Nanobody variants against bacterial acetyl-coenzyme A synthetase

The target, bacterial acetyl-coenzyme A synthetase: MGRVDDVINVSGHRMGTAELESILVAHPKVAESAVVGYPHNIKGEGIYAYITVKDGVEVTEGLRRELIEHVRKEIGPIASPDVVHFANALPKTRSGKIMRRILRKIAAGEIDQLGDTTTLADPGVVRSLVVKYTEILKTAK

The starting nanobody, numbered sequentially along its chain: QLQLVESGGGLVQAGGSMRLSCAASRNVDIVAMGWHRQAPGKQRELVAKILVDRTKYADSVKGRFTISRDNTKNTVYLQMNSLKVEDTAVYYCAAWVLPTLQNYWGQGTQVTVSS

Here is the predicted structure of the unmutated complex.
Amino acid sequence: MGRVDDVINVSGHRMGTAELESILVAHPKVAESAVVGYPHNIKGEGIYAYITVKDGVEVTEGLRRELIEHVRKEIGPIASPDVVHFANALPKTRSGKIMRRILRKIAAGEIDQLGDTTTLADPGVVRSLVVKYTEILKTAK
Amino acid sequence: QLQLVESGGGLVQAGGSMRLSCAASRNVDIVAMGWHRQAPGKQRELVAKILVDRTKYADSVKGRFTISRDNTKNTVYLQMNSLKVEDTAVYYCAAWVLPTLQNYWGQGTQVTVSS
């Protein structure tokens, strides 16, 4: 069980995001992971996993399936990420803490609610995440 | 820089229909578009928004209003059916764009529903 504020309610099951992140980061190809919940029509909340890969690792559909299966094996089918979002970088504070509020808003499609983005330390990272998010939505059709 | 131009507002009888349009002045990457409204003495409220193919509506307009988007023209539409006097407001177009990561707003168009 991770932090209380980092719990996802998937089909009535409480899932700790810190546990999911730890399992994903244990995979030898993964550099960083951030897991957030997002509104899901069937489950109540879905599992949205942001992944950065280690240097030299190719992002493929095979890797996506491999990461999903890795979580299923370690926790069970209910913990399978609904979305795997490969990113070049994750948004961070000056102290290096991942800005999960921004990630949660993007995963929920609330990009109009990110706040004043002109003050972000690295707006290019956020821009890239938004671009990739829209690509994910288009291909899911 | 980016301007949003609303059109289609005006006077309509209760029970009638009206279609609002909003076009972007430049060819930019608009990620999301939507409509808000502000009645006299009230705060601006979301009416409808569209992100790719995902739509969201205010409860007060569900089943009566439909948002749609023509990406080839950077244009968003609001089809308003079964209009009520309570729908009287200034309607504002909004767009969230790259690379600015910001909402842009139109000047607004008046919709007046008469009994």
């Amino acid at each position: 069980m991770g932090r209380v504020d980092d719990v996802i309610n998937v089909s009535g099951h409480r899932m700790g995001t810190a546990e999911l992140e730890s399992i994903l980061v244990a995979h030898p190809k993964v550099a960083e992971s951030a897991v957030v919940g997002y509104p899901h029509n069937i489950k109540g909340e879905g599992i949205y996993a942001y992944i950065t890969v280690k240097d030299g690792v190719e992002v493929t559909e095979g890797l996506r399936r491999e990461l999903i299966e890795h979580v299923r094996k370690e926790i069970g089918p209910i913990a399978s990420p609904d979305v795997v979002h490969f990113a070049n970088a994750l948004p961070k504070t000056r102290s290096g803490k991942i800005m999960r509020r921004i990630l949660r808003k993007i995963a929920a499609g609330e990009i109009d609610q990110l706040g004043d983005t002109t003050t972000l330390a690295d707006p290019g990272v956020v821009r890239s995440l938004v671009v990739k998010y829209t690509e994910i939505l288009k291909t899911a059709k | 820089q980016l301007q949003l131009v609303e059109s289609g507002g005006g006077l309509v009888q209760a029970g009638g229909s009206m279609r609002l349009s909003c076009a972007a002045s430049r060819n930019v990457d608009i990620v999301a578009m939507g409509w808000h409204r502000q009645a006299p003495g009230k705060q601006r409220e979301l009416v409808a928004k569209i992100l790719v193919d995902r739509t969201k509506y205010a409860d007060s307009v569900k089943g009566r209003f439909t948002i749609s988007r023509d990406n080839t023209k950077n244009t968003v539409y609001l089809q308003m059916n079964s209009l009520k006097v309570e729908d009287t407001a200034v309607y504002y177009c909004a767009a969230w764009v790259l690379p600015t990561l910001q909402n842009y707003w139109g000047q607004g168009t008046q919709v007046t529903v008469s009994s």

All structures and binding outcomes here are computed estimates, and none has been measured.

Round 1. Problem: The binder's Leu51, in CDR2, rests against the target's Gly109, Tyr133 and Leu137. What does the replacement L51T do? Solution: By the model, the variant is far less likely to bind than the starting design, which remains the running best. No reliable pose emerges. Threonine is shorter and more polar than leucine, so it probably leaves this largely hydrophobic patch poorly covered.

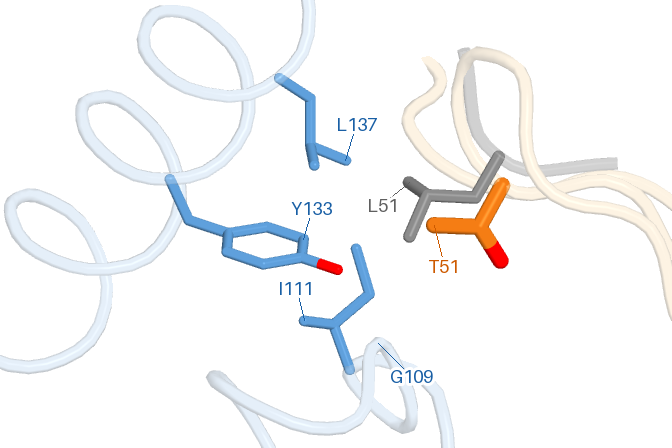
L51T is shown with the old side chain in gray, the new one in orange, and target residues Gly109, Ile111, Tyr133 and Leu137 in blue. Only one of the repeated predictions is pictured each time, with dashes for its possible hydrogen bonds; the text follows the consensus of the predictions, so the two can differ.

Round 2. Problem: Asp53 in CDR2 only grazes the target's Lys141, while Leu101 in CDR3 lies against the target's Thr117, Pro123, Val126 and Arg127. How does D53E/L101K fare? Solution: Binding becomes much less likely, and the model cannot place the nanobody with confidence. A lysine among nonpolar groups and beside an arginine is the likelier cause, although the two replacements are not tested separately.

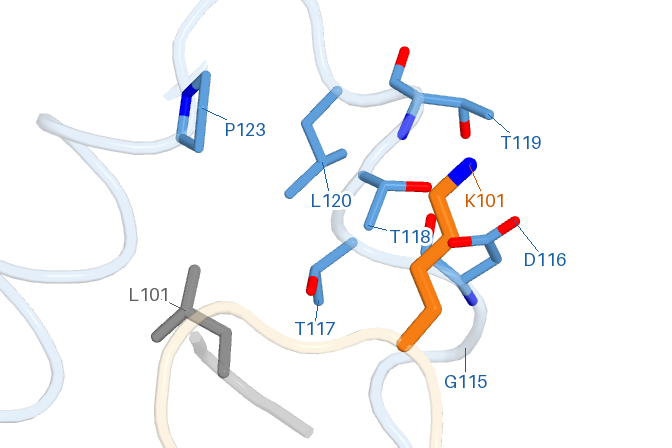
L101K is laid onto the earlier design's pose, near target residues including Asp116, Thr117, Leu120 and Pro123.

Round 3. Problem: Ala32 in CDR1 makes no lasting contact with the target. What follows from A32P? Solution: The model rates this variant far less likely to bind and finds no dependable pose. Direct contacts do not explain the drop. Proline restricts the backbone and removes an amide hydrogen, so it may distort the binder around CDR1.

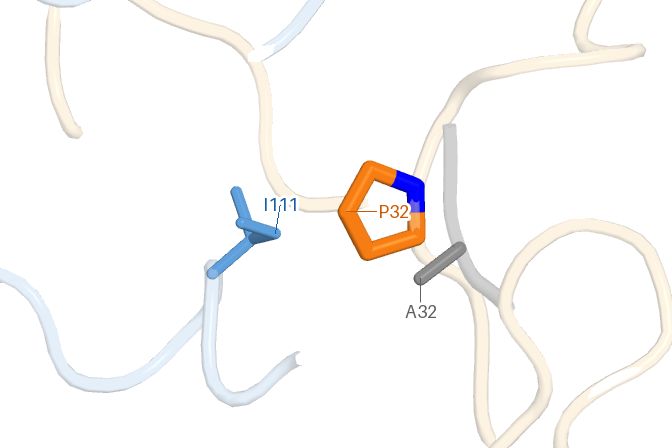
A32P is shown with the target's Ile111.

Round 4. Problem: L51F/L101V enlarges the binder side chain facing the target's Gly109, Tyr133 and Leu137, and shortens the one facing its Thr117, Pro123, Val126 and Arg127. With both still hydrophobic, what happens? Solution: The pair is predicted to be much less likely to bind, with no trustworthy pose. Shape seems to matter as well as hydrophobicity: phenylalanine may crowd its site, valine may fall short, or both.

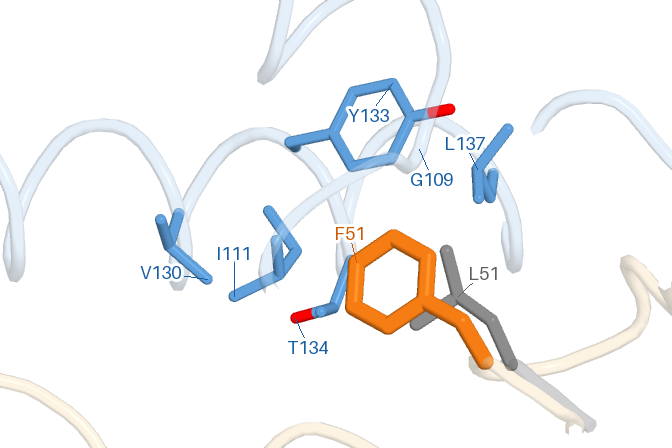
L51F appears among target residues Gly109, Ile111, Val130, Tyr133, Thr134 and Leu137.

Round 5. Problem: Val31 in CDR1 touches Ile111 on a target loop and Val130 on a target helix. What comes of adding one carbon with V31I? Solution: The variant is less likely to bind, by the model. Ile31 still meets Ile111 but trades Val130 for the target's Thr134, and the binder's Pro99 loses its backbone hydrogen bond to the target's Arg127. The extra bulk may nudge the nanobody out of position along the helix.

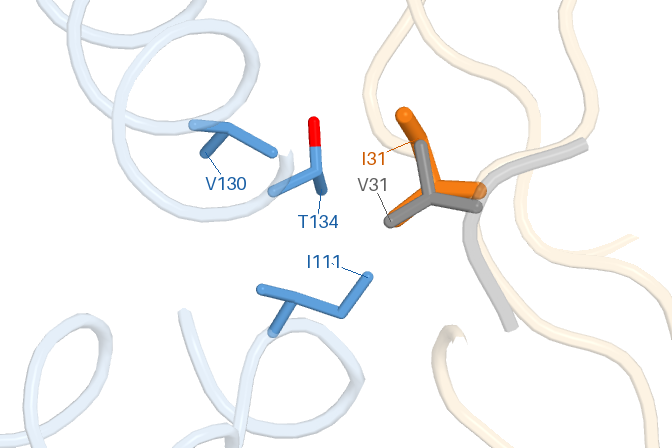
V31I is drawn beside target residues Ile111, Val130 and Thr134.

Round 6. Problem: Lys49 in CDR2 forms a salt bridge with the target's Asp112, and Trp96 in CDR3 lies over the target's Ile111, Asp112 and Leu114. How does K49R/W96H compare with the running best? Solution: It is far less likely to bind in the model, which gives no settled pose. Arginine keeps the charge but alters its geometry, and histidine offers the target loop a smaller, more polar ring. Either could be responsible.

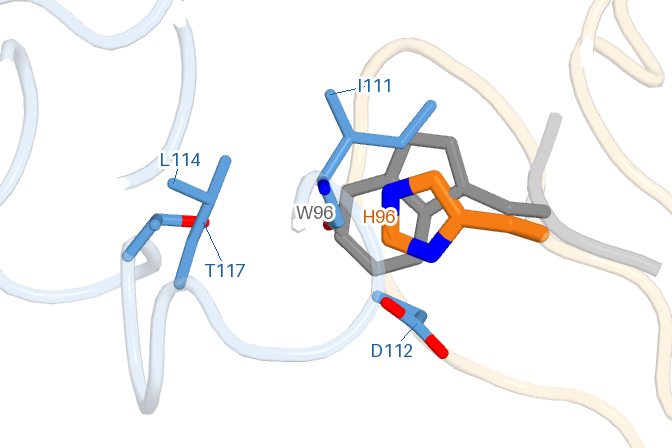
W96H is shown with target residues Ile111, Asp112, Leu114 and Thr117.

Round 7. Problem: In CDR3, Leu98 lightly brushes the target's Arg127, Val130 and Val131, and Thr100 has no consistent partner. What is the effect of L98I/T100S? Solution: The model judges binding less likely. Ile98 settles against Val131 alone, while Ser100 also lacks a steady contact. Branching closer to the backbone at position 98 may suit the helix less well, though an effect of serine on the loop cannot be excluded.

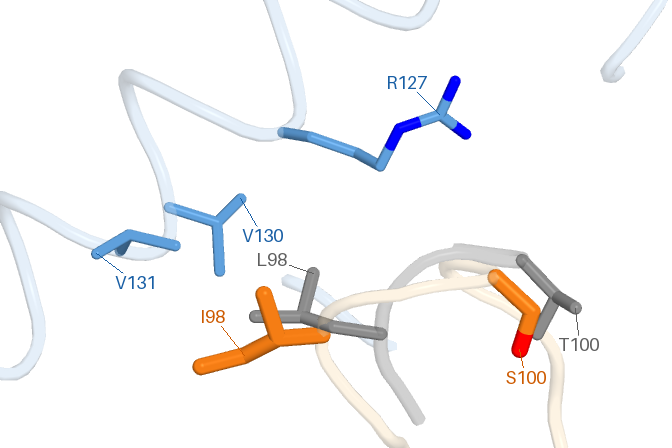
L98I/T100S is shown near target residues Arg127, Val130 and Val131.

Round 8. Problem: Val52 and Arg54 in CDR2 both lean on the target's Leu137, and Arg54 also hydrogen bonds to the target's Tyr133. Where does V52S/R54W lead? Solution: Predicted binding is much less likely, and the pose is uncertain. Serine may give up useful hydrophobic contact, or the rigid tryptophan may not fit where a flexible arginine does.

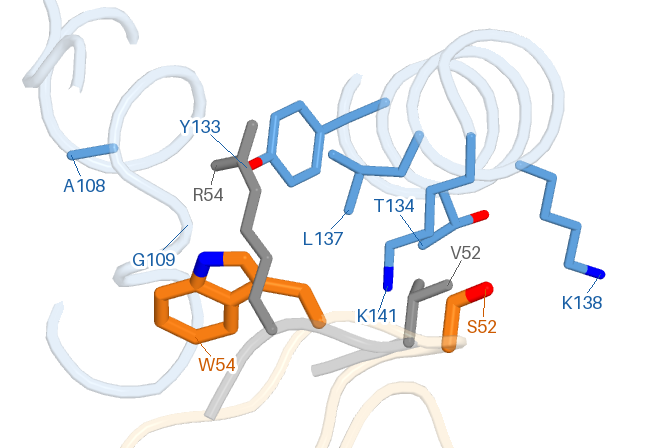
V52S/R54W appears with target residues including Tyr133, Thr134, Leu137 and Lys138.

Round 9. Problem: The binder's Leu101 sits against the target's Thr117, Pro123, Val126 and Arg127. What does L101H do on its own? Solution: This single replacement leaves the nanobody far less likely to bind, by the model, and without a reliable pose. A flat, polar ring is probably a poor substitute for leucine against proline and valine.

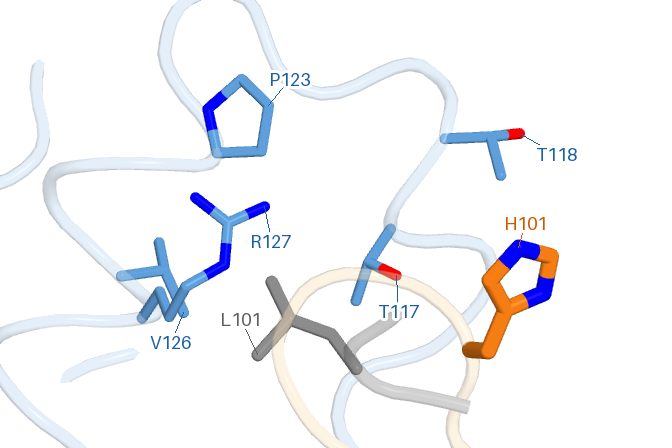
L101H is laid onto the earlier design's pose beside target residues Thr117, Thr118, Pro123, Val126 and Arg127.

Round 10. Problem: Pro99 in CDR3 presses against the target's Arg127 and hydrogen bonds to it through the backbone, while neighbouring Thr100 has no steady target contact. How does P99L/T100G fare? Solution: The model finds it far more likely to bind, and it becomes the running best, with both replacements carried forward. Leu99 keeps the backbone bond but not the packing. Elsewhere, the binder's Val52 gains contact with the target's Lys138, and the binder's Arg54 loses its hydrogen bond to the target's Tyr133. Neither new residue adds a contact, so a more flexible CDR3 may be letting the whole interface settle. The credit cannot be divided between them.

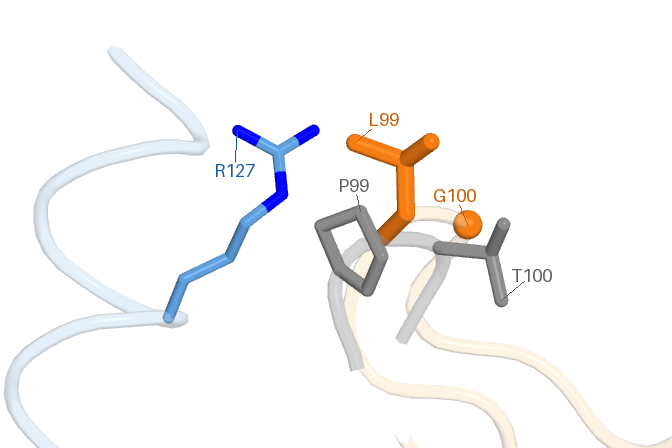
P99L/T100G is shown with the target's Arg127.

Round 11. Problem: In the new running best, the binder's Val31 still touches the target's Ile111 and Val130. What happens with V31R? Solution: Binding is far less likely according to the model, and no convincing pose appears. A long, charged side chain probably finds neither room nor a compensating partner between these hydrophobic residues.

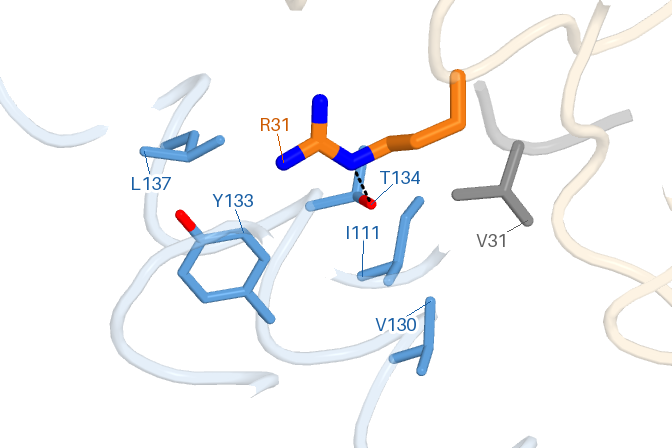
V31R is drawn among target residues Ile111, Val130, Tyr133, Thr134 and Leu137.

Round 12. Problem: The binder's Leu51 now contacts the target's Gly109, Ile111, Tyr133 and Leu137. What does the larger ring system of L51W bring? Solution: The variant is predicted to be much less likely to bind and cannot be placed reliably. Tryptophan is probably too bulky. Taken with threonine, and less directly phenylalanine, this suggests a site that prefers leucine's size and shape.

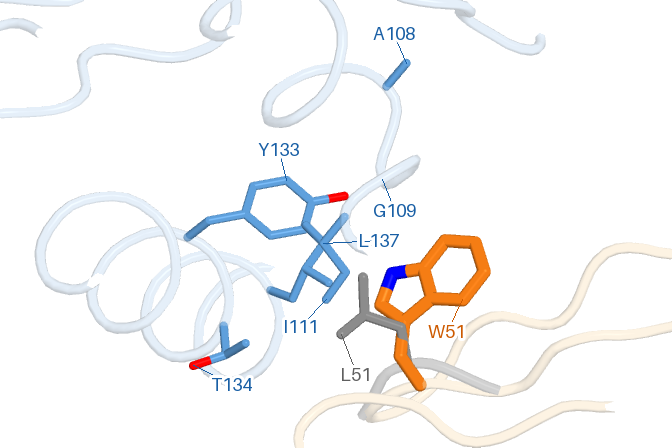
L51W appears with target residues including Gly109, Ile111, Tyr133 and Leu137.

Round 13. Problem: L101Y puts an aromatic side chain where the binder's leucine meets the target's Thr117, Pro123, Val126 and Arg127. How does the design respond? Solution: By the model, it becomes far less likely to bind, with no dependable pose. Tyrosine can stack on proline or arginine, but here it may be too long and flat. As with histidine, the site appears to favor a branched aliphatic chain.

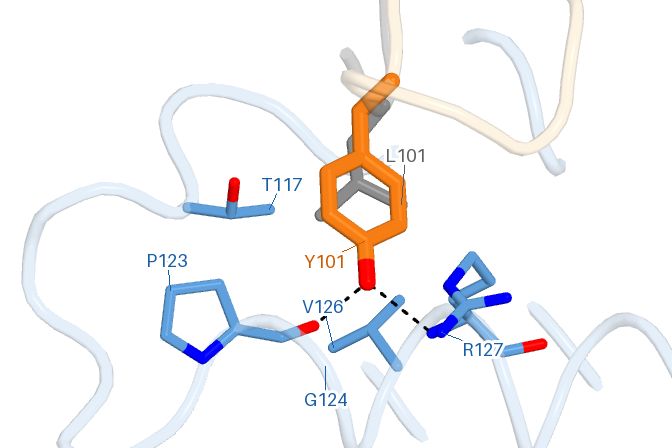
L101Y is shown beside target residues Thr117, Pro123, Gly124, Val126 and Arg127.

Round 14. Problem: Aspartate is close in size to the binder's Val31, which lies against the target's Ile111 and Val130. What is the result of V31D? Solution: The modelled chance of binding falls steeply, and the pose is unresolved. Burying a carboxylate against hydrocarbon is likely to be costly. Together with isoleucine and arginine, this points to a position that needs to be both small and nonpolar.

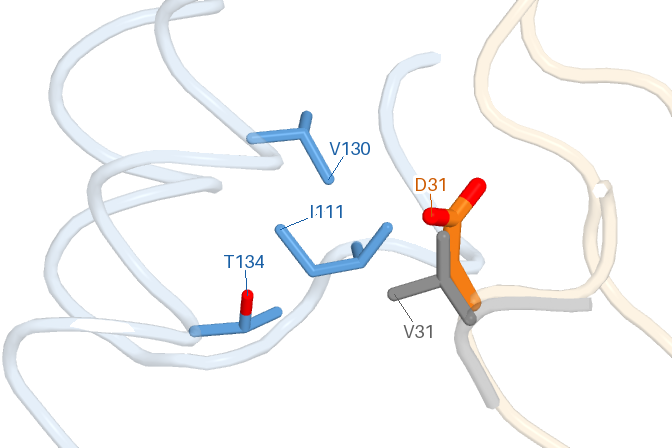
V31D is laid onto the earlier design's pose near target residues Ile111, Val130 and Thr134.

Round 15. Problem: The binder's Leu99 holds the target's Arg127 only through a backbone hydrogen bond. What does L99E change? Solution: The variant is more likely to bind, by the model, and Glu99 joins Gly100 in the running best. The backbone bond persists, and the binder's Lys49 now also nestles against the target's Asp112. Glutamate may suit an exposed position near a positive arginine better than leucine does, but no salt bridge between them is seen, so the reason is tentative.

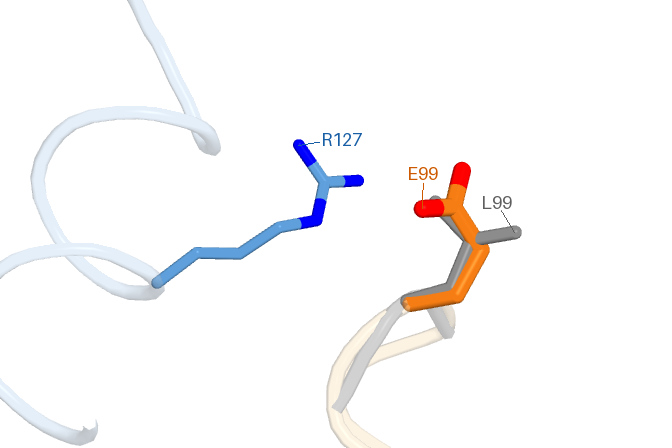
L99E is drawn with the target's Arg127.

Round 16. Problem: Asn103 in CDR3 hydrogen bonds to the backbone of the target's Asp112. How does N103H compare? Solution: The model makes it much less likely to bind. His103 touches Asp112 without the hydrogen bond. The binder's Lys49 also loses a salt bridge to the target's Glu110, and the binder's Leu101 loses contact with the target's Pro123. Asparagine's compact amide may help hold an alignment on which these other contacts depend.

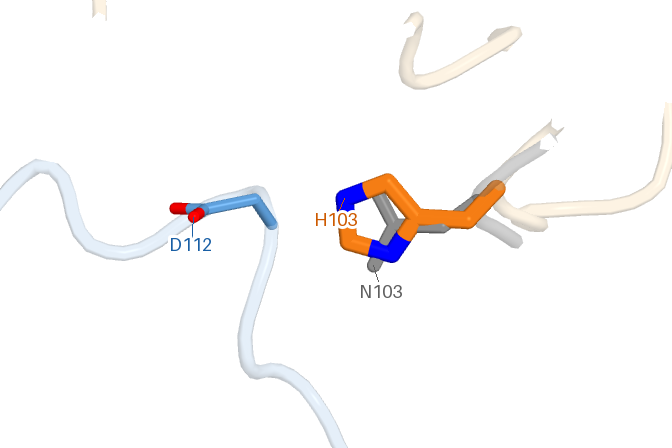
N103H is shown next to the target's Asp112.

Round 17. Problem: The binder's Trp96 now hydrogen bonds to the backbone of the target's Ile111 and lies against that residue, Asp112, Leu114 and Val130. What follows from W96E? Solution: Binding is predicted to be far less likely, and no credible pose remains. Glutamate probably cannot replace the broad indole surface or its hydrogen bond donor, and it brings a negative charge close to Asp112.

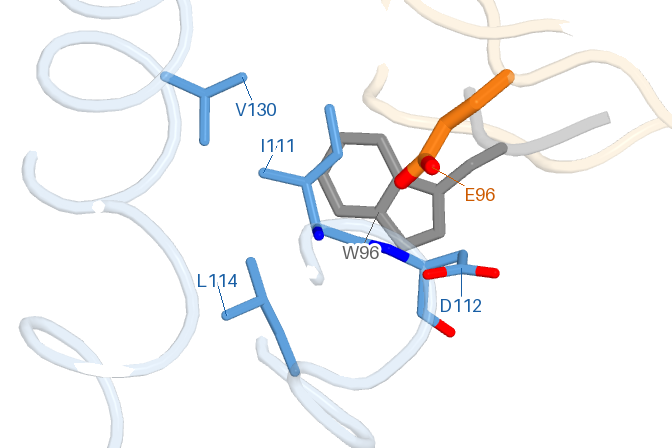
W96E appears with target residues Ile111, Asp112, Leu114 and Val130.

The overall best is the round 15 variant, which differs from the start by P99E/T100G. It has a confidently predicted interface and is far more likely to bind than the start, by the model.

Its sequence: QLQLVESGGGLVQAGGSMRLSCAASRNVDIVAMGWHRQAPGKQRELVAKILVDRTKYADSVKGRFTISRDNTKNTVYLQMNSLKVEDTAVYYCAAWVLEGLQNYWGQGTQVTVSS

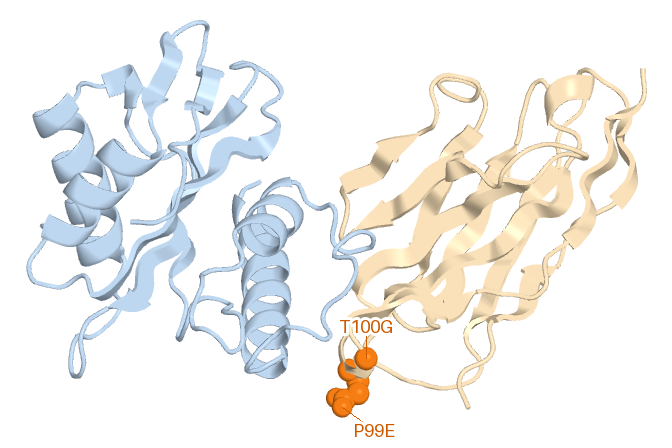
The whole final complex is shown with the target in pale blue, the binder in pale orange, and the side chains that differ from the start as orange spheres.

Against this target, the predictions favor closely fitted hydrophobic side chains spanning the loop around Ile111 and the helix running from Pro123 past Lys138. On the binder, that means a small Val31 against Val130, Leu51 between Ile111, Tyr133 and Leu137, a broad Trp96 across Ile111, Leu114 and Val130, and Leu101 against Pro123 and Val126. The binder's Val52 and Leu98 extend this cover along the helix, though each is tested only in a pair.

The favored design adds polar contacts around that core. The binder's Lys49 pairs with the target's Glu110 and Asp112, its Lys56 pairs with Glu110, and its Asn103 bonds to the backbone of Asp112. In CDR3, the predictions prefer Glu99 followed by a flexible Gly100, with the backbone bond to the target's Arg127 intact.

The predictions disfavor charge or added polarity at the binder's hydrophobic positions, large rings in place of Leu51 or Leu101, even a little extra bulk at Val31, proline at position 32, and histidine in place of Asn103.